The patch of target that this binder covers has two neighboring parts: a largely hydrophobic surface, and a stretch of strand near the C-terminus whose backbone is open to hydrogen bonding. The target is YjhB, a NUDIX-family ADP-ribose pyrophosphatase from Pseudonocardiaceae, and the binder is a 63-residue minibinder. Every structure here and every gain or loss in binding comes from computation, with no measurement to confirm it.

The target sequence: MPRNPGVGVIVRRGAQVLLGRREKAGESVSWSVPGGTLEDGESFEQAAVRELAEETGLQAAAATVFGLGLTPVEGGGTVWTAGALAHDVTGEPQVLATHEFTELAWFDPDALPEVLFGPTRFVLDRWAGRPSAASRVAYTLEAR

The starting binder: MTDKEVIEILKKNSVEELLEMVKKDPMLFIGIIELFNKDYAGEIGYKEFSVKEAIEYLKKKYS

Predicted complex (target, then binder):
Amino acid sequence: MPRNPGVGVIVRRGAQVLLGRREKAGESVSWSVPGGTLEDGESFEQAAVRELAEETGLQAAAATVFGLGLTPVEGGGTVWTAGALAHDVTGEPQVLATHEFTELAWFDPDALPEVLFGPTRFVLDRWAGRPSAASRVAYTLEAR
Amino acid sequence: MTDKEVIEILKKNSVEELLEMVKKDPMLFIGIIELFNKDYAGEIGYKEFSVKEAIEYLKKKYS
């Protein structure tokens, strides 16, 4: 059974989005949005703001959950993943969670890296309003 | 959360109240969606539902 759900955080700078390069031992190299697993008792917004600060040093005043989907993970199985948009972000990104990311970089959404961590593809597709191959079902919280 | 717990919360709260509650309570959010998903999630193709639609369906089903 899935344990705690995860959150992936969209951080914008102009038209670009922030991604981190994952180079974990035993896993394929991929790019991911900042994020992580919720702690017990944590809301998705609280987790998004906390993970963003812990991994990158960026400070977000708030985060808005825009969707939830059941996404595959490496090694089999699935996890509930929320996508959240960070608001009023300040600071410059730094690689603070060196066990998670080897690099942080801004990407044009039209020129994303080819290999994305599965939950990240869902988050990016859901935020763009696209169907996602990384999830068979999506649930939106806020309609336009 | 168990299905029974989710159903009790669905009965006690309005659609609008539930939409606000799920924003703050991931376990309720997931509980509602997992209960709904039993009826509608298919293996063929991408499906998309609003949380409001899911809540409305479930409240009608378990009213």
């Amino acid at each position: 059974m899935p344990r705690n759900p995860g959150v992936g955080v969209i951080v914008r700078r102009g038209a670009q989005v922030l991604l981190g390069r994952r180079e974990k031992a035993g896993e394929s190299v991929s790019w991911s949005v900042p994020g992580g697993t919720l702690e017990d008792g944590e809301s998705f917004e609280q987790a998004a703001v906390r993970e963003l600060a812990e991994e990158t040093g960026l400070q977000a005043a708030a985060a808005t959950v825009f969707g939830l989907g059941l996404t595959p993970v490496e090694g089999g199985g699935t996890v509930w993943t929320a996508g959240a948009l960070a608001h009023d972000v300040t600071g410059e990104p730094q690689v603070l969670a060196t066990h998670e990311f080897t690099e942080l970089a801004w990407f044009d959404p039209d020129a994303l890296p080819e290999v994305l961590f599965g939950p990240t593809r869902f988050v990016l597709d859901r935020w763009a309003g696209r169907p996602s191959a990384a999830s068979r079902v999506a649930y939106t919280l806020e309609a336009r | 959360m168990t299905d029974k717990e989710v159903i009790e919360i669905l009965k006690k709260n309005s659609v609008e109240e539930l939409l606000e509650m799920v924003k703050k309570d991931p376990m309720l959010f997931i509980g509602i969606i997992e209960l709904f998903n039993k009826d509608y999630a298919g293996e063929i193709g991408y499906k998309e539902f609003s949380v409001k639609e899911a809540i409305e369906y479930l409240k009608k089903k378990y009213s």

In the starting model, the binder's third helix lies across the target's P5, L38, F44, L68, W80 and Y139. Binder residues 47 to 51 run alongside target residues 136 to 141, pairing backbone to backbone. Each mutant is built on the best design so far and compared with it.

The first mutant combines P26N and V51M. The binder's P26 rests against the target's L38, S43 and F44, while V51 touches Y139 and L141 and hydrogen bonds to T140 through its backbone. Would this mutant bind more weakly than the starting design, or more strongly? More weakly, the prediction says. The model cannot place it on the target with confidence, so there are no new contacts to read. Losing a rigid proline or crowding in a longer methionine could each be responsible.

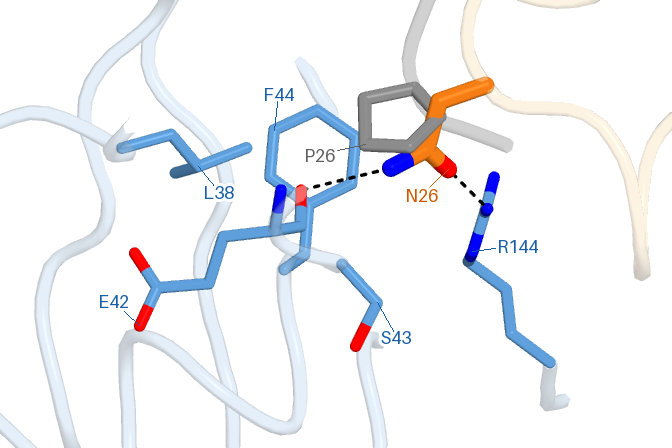
P26N near the target's L38, S43 and F44, with the old side chain in gray, the new one in orange and target residues in blue. Each close-up shows one of several predicted models, with close polar atoms joined by dashes; the text follows the consensus of the predictions, so the two can differ.

Next come P26E and E48D, which put a charge in place of that proline and shorten a glutamate that forms a salt bridge with the target's R126 and touches T140. How does this pair stack up against the starting design? Behind it in predicted binding. The pose is again uncertain. Glutamate may be unwelcome beside L38 and F44, or aspartate may fall short of R126.

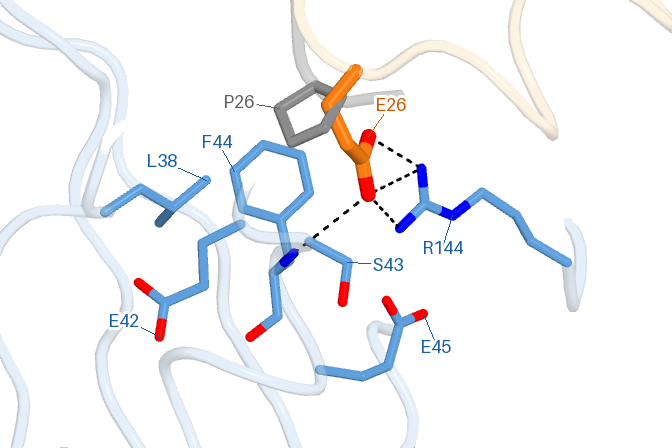
P26E with the target's L38, E42, S43, F44 and E45.

P26K tries the opposite charge by L38 and F44. It comes with K47V, at a binder residue whose backbone bonds to the target's R136 and A138. Does binding survive these swaps intact? No, it is predicted to weaken, and no reliable pose emerges. The losing mutants all lack P26, which suggests the proline matters, though each carries a second swap too.

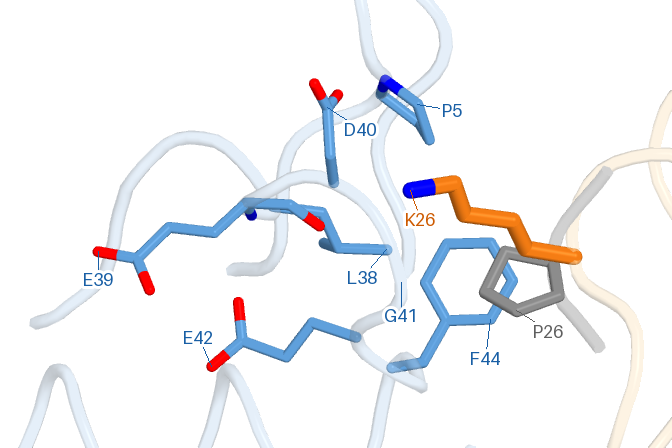
P26K with the target's P5, L38, E42 and F44.

E43K reverses a charge in a binder loop, at a residue with no lasting hold on the target. Is this mutant a stronger binder? No, it is expected to bind about as well. K43 stays clear of the target too, which probably explains the indifference, and the binder's E48 loses its touch on T140 at no apparent cost. The starting design stays.

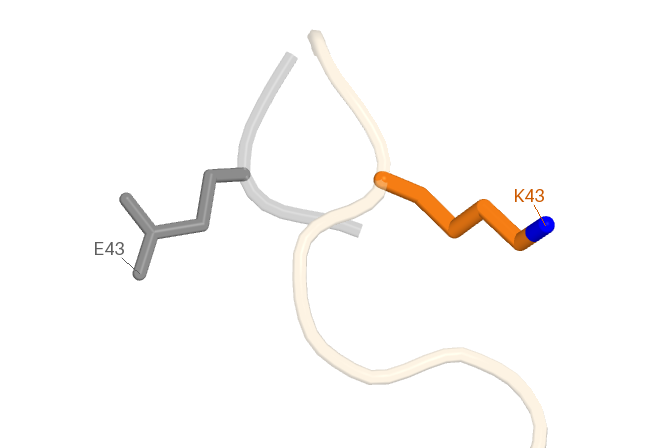
E43K, with the old binder laid onto the new pose and no target residue close enough to draw.

Y46H and K47Q change the loop leading into the binder's strand. Y46 hydrogen bonds to the target's R126 and lies against P131 and A138, and K47 makes the backbone bonds to R136 and A138. Keep or toss, binding-wise? Either, since predicted binding hardly moves. H46 lets go of the target, Q47 keeps only the bond to A138, and E48 leaves T140. The tyrosine's contacts appear dispensable, but with no gain, neither swap is carried forward.

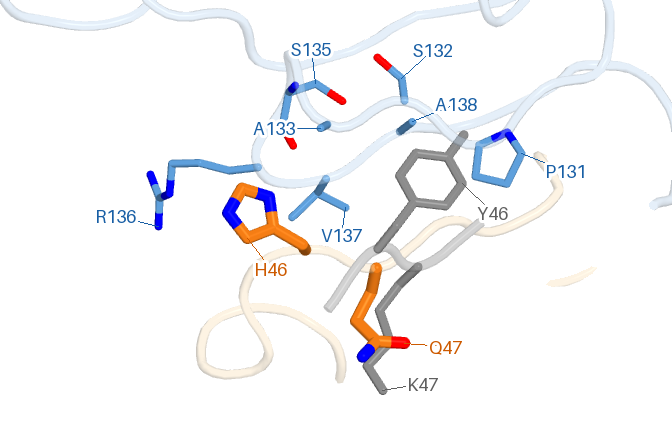
Y46H and K47Q with the target's P131, S135, R136 and A138.

G42K adds a long, charged side chain where a binder glycine only grazes the target's R136. Would it bind more weakly than the starting design, or more strongly? More strongly, by prediction. Yet K42 makes no persistent contact with the target, so the interface doesn't explain the gain. Replacing a flexible glycine might steady the loop. This mutant becomes the best design so far.

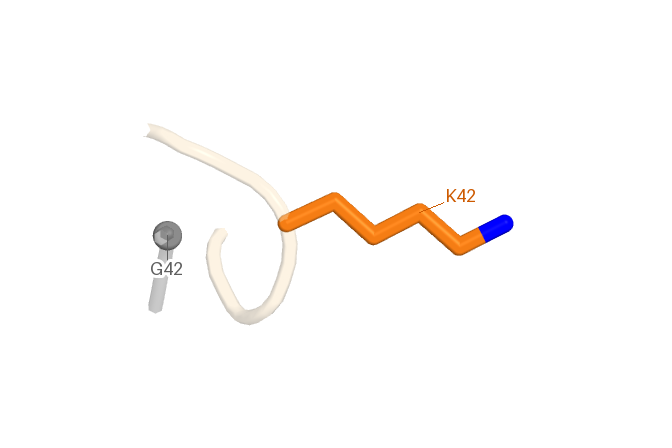
G42K, with no target residue near enough to be shown.

On that background come I44S and Y46R. The binder's I44 stays off the target, while Y46 now leans on P131, R136 and A138. How does this mutant compare with the best design so far? It comes out ahead in computed binding. Neither new side chain holds the target. Nearby, the binder's K47 trades its backbone bond to R136 for packing against that residue, and E48 parts from T140. Perhaps a more polar loop settles better, though the credit can't be divided. Both swaps are kept.

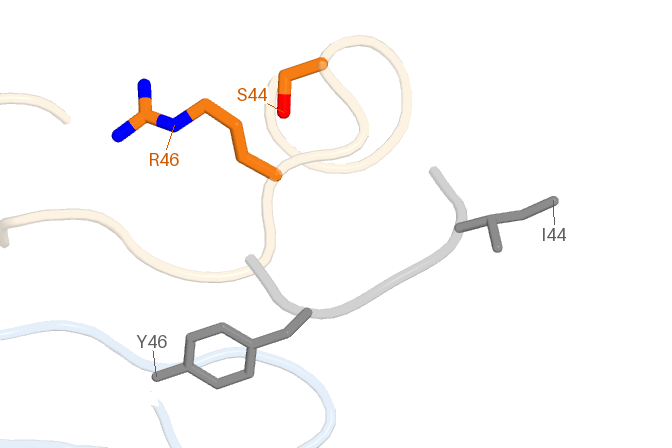
Y46R and I44S, with the old binder laid onto the new pose and no target residue within drawing range.

E48L and F49A alter the binder's strand. By now E48 pairs with the target's R126, touches P131 and hydrogen bonds to the backbone of S132. F49 covers V137 and Y139, with backbone bonds to A138 and T140. Does binding come through intact? No, it is predicted to weaken sharply. L48 lies against A138 and Y139 with no salt bridge, and A49 only brushes Y139, its backbone bonds gone. The binder's K47 also loses its packing with R136, and V51 with Y139. Removing a charge pair and an aromatic ring together seems to loosen the whole strand.

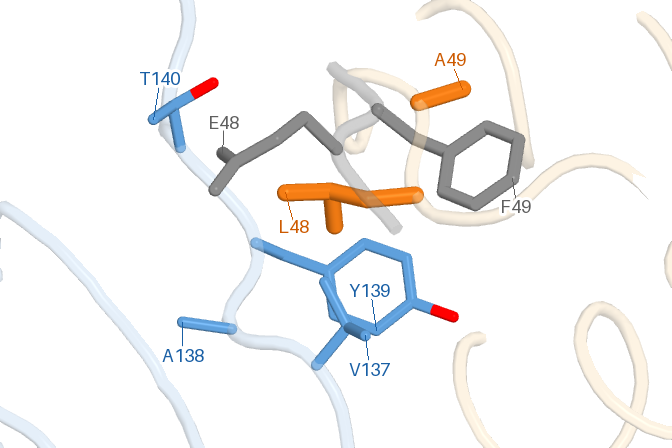
E48L and F49A with the target's V137, A138, Y139 and T140, the old binder laid onto the new pose.

Now take I33S and F49Y. The binder's I33 sits against the target's W80 and Y139, and F49 meets Y139 and V137 from the paired strand. Is this mutant a stronger binder? Yes, the model has it stronger. S33 still touches both aromatics and adds a hydrogen bond from its backbone to Y139, while Y49 keeps the phenylalanine's contacts. Elsewhere on the binder, F29 shifts from F44 to L141, I30 reaches L68, and A54 meets Y139. A smaller residue at 33 may let the helix settle closer, but neither swap is tested alone. Both join the best design so far.

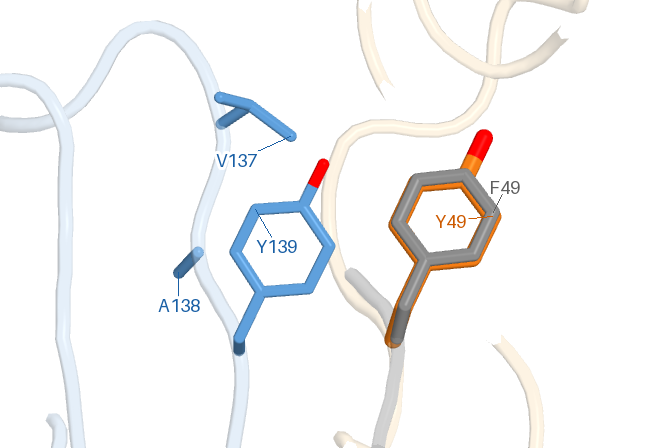
F49Y alongside the target's V137, A138 and Y139.

F29L and N37D both fall on the binder's third helix, where F29 nestles against the target's L68 and L141 and N37 skims V137 and Y139. Are they worth keeping for binding? Toss them, as predicted binding worsens. Both new residues have the same partners as the old ones, so the contacts offer no clear explanation. Leucine may fill the space less fully, or the new charge may be a burden.

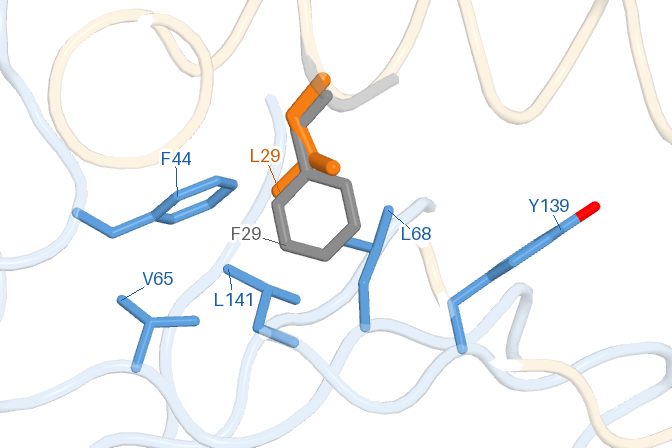
F29L among the target's F44, V65, L68, Y139 and L141.

K23V and E34I replace two charged binder residues with branched hydrophobic ones. K23 lies against the target's L141, and E34 both touches W80 and hydrogen bonds to it. Would binding be weaker than in the best design so far, or stronger? Much weaker, most likely, going by the model. V23 still reaches L141 and I34 still reaches W80, but isoleucine's side chain cannot accept a hydrogen bond. That lost bond is a plausible cause, though both swaps also bring in residues less suited to a helix.

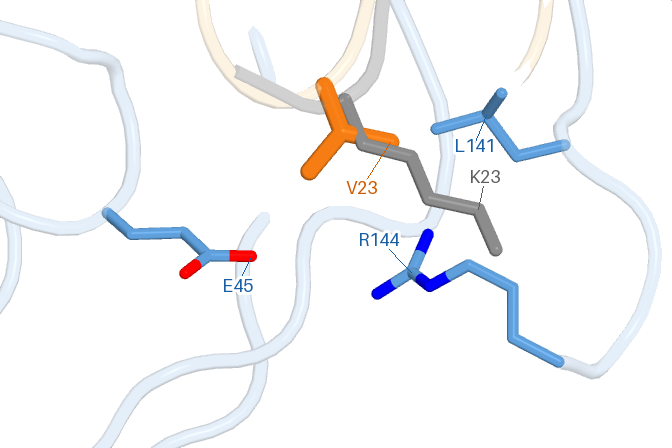
K23V near the target's E45, L141 and R144.

Another mutant pairs K24M with I30Y. The binder's K24 has only a glancing contact with the target's S43, whereas I30 fits among P5, L68 and W80. Where does it stand against the best design so far? Far behind in predicted binding. M24 sits clear of the target, and Y30 keeps P5 and W80 but exchanges L68 for F44. The binder's F29 gains Y139, while V51 loses it and E48 loses its bond to S132. Those distant changes suggest that the bulky ring nudges the binder out of position.

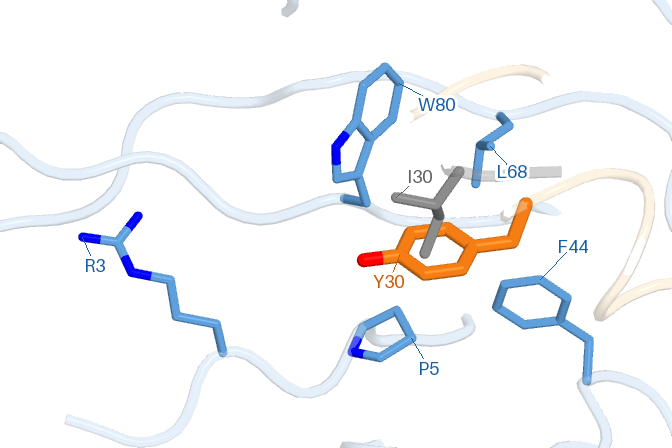
I30Y with the target's P5, F44, L68 and W80.

P26N returns, this time with K47G. P26 still rests on the target's L38, S43 and F44, while K47 lies along R136 and bonds to the backbones of S135 and A138. Does binding hold up? No, the prediction is a steep drop. N26 keeps S43 and F44 and hydrogen bonds to the backbones of E42 and F44, but gives up L38. G47 retains only the bond to A138, and the binder's N37 moves closer to V137. The new bonds may not repay the lost packing and the added flexibility at both sites.

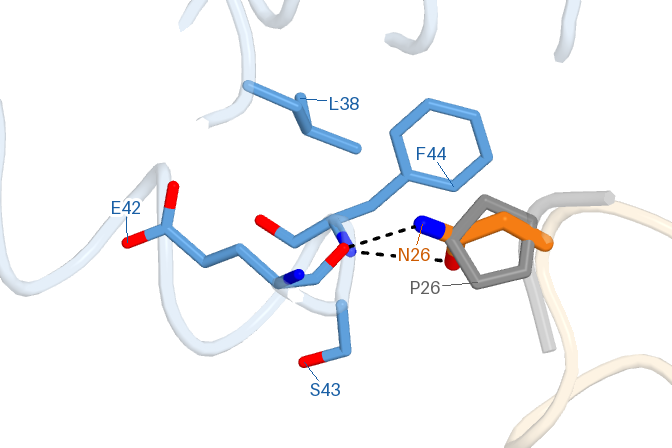
P26N with the target's L38, E42, S43 and F44.

F29W and E48W put tryptophan at two binder sites, one facing the target's L68 and L141, the other engaged with R126, P131 and S132. Does this make a stronger binder? No, a weaker one is predicted. W29 keeps its partners and adds F44, V65 and G67, although the binder's I30 loses L68. W48 abandons the glutamate's contacts and merely brushes A138. The lost salt bridge may outweigh any benefit from the larger ring at 29.

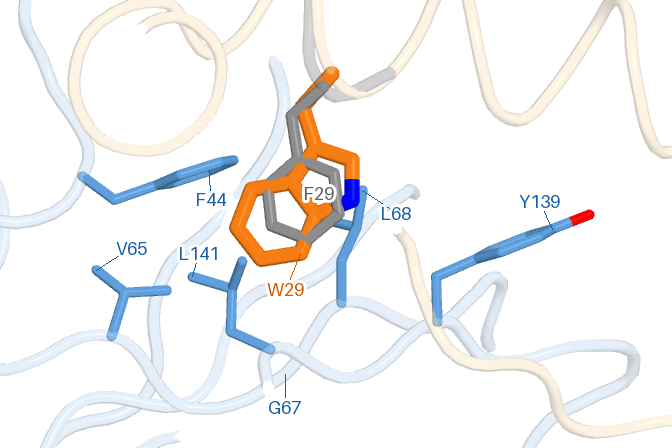
F29W with the target's F44, V65, G67, L68 and L141.

K47R and E48Q are chemically conservative swaps. The binder's K47 contacts the target's S135, R136 and A138, and E48 contacts R126, P131 and S132. Keep or toss? Toss, because computed binding falls a long way. R47 preserves the bonds to S135 and A138 but no longer lies against R136. Q48 keeps just a hydrogen bond to R126. In this arginine-rich corner of the target, losing the negative charge is a reasonable suspect, though K47R may contribute.

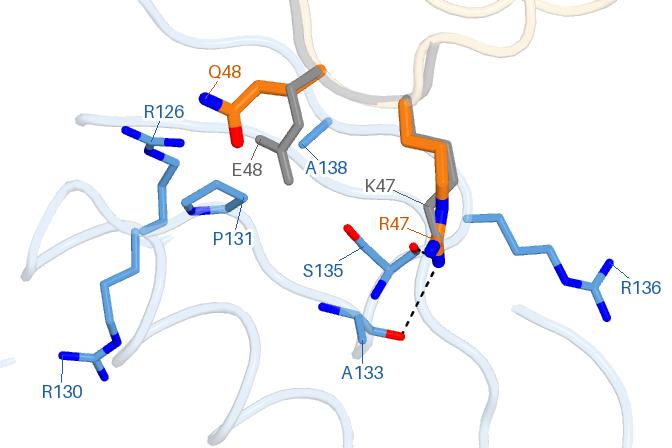
K47R and E48Q with the target's R126, P131, S135, R136 and A138.

N37D now appears alone, at the binder residue that skims the target's V137 and Y139. Would it bind more weakly than the best design so far, or more strongly? Probably neither, as the predictions are roughly equal. D37 makes the same light contacts, and a new salt bridge from the binder's K23 to the target's E142 brings no evident gain. The swap is not kept, but it points to F29L as the likely cause of the earlier loss when the two were paired.

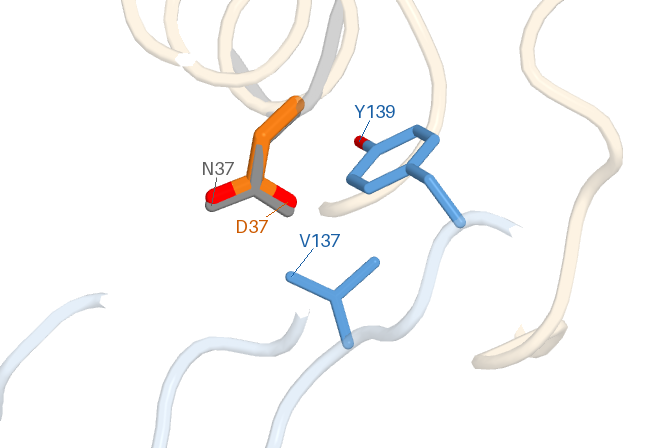
N37D beside the target's V137 and Y139.

The best design overall carries I33S, G42K, I44S, Y46R and F49Y. Its interface is modelled with confidence, and its predicted binding is far better than the starting design's.

The final binder: MTDKEVIEILKKNSVEELLEMVKKDPMLFIGISELFNKDYAKESGRKEYSVKEAIEYLKKKYS

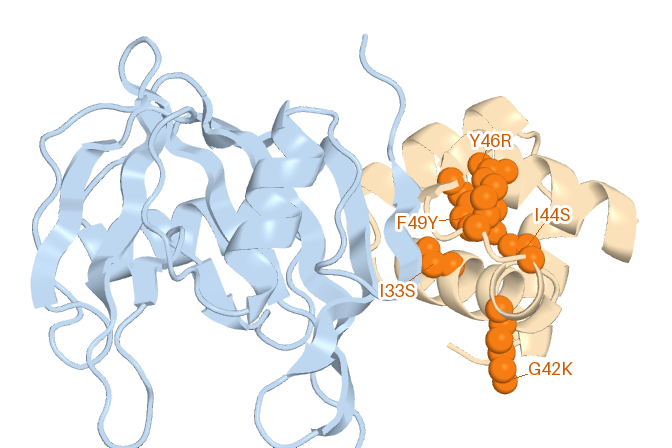
The final complex, with the target in pale blue, the binder in pale orange and the side chains that differ from the start as orange spheres.

So what does this target want? On the hydrophobic surface, the predictions favor a binder with proline at 26 against L38 and F44, phenylalanine at 29 against L68 and L141, and a compact hydrophobic residue at 30 among P5, L68 and W80. At 34 they favor a hydrogen bond acceptor for W80.

Along the target's strand, they favor backbone pairing with A138 and T140, supported by the binder's K47 and V51, a glutamate at 48 for R126, and an aromatic ring at 49 over V137 and Y139. Serine at 33 with tyrosine at 49 is the preferred pairing. The binder's loop from 42 to 46 does well with polar and basic residues that need not touch the target.

The changes to avoid, judging mostly from paired swaps, are replacing P26, shrinking 29 or 49, enlarging 30, making 23 and 34 hydrophobic, and shortening or neutralizing E48. Extra contacts are not enough to raise predicted binding when those anchors are given up.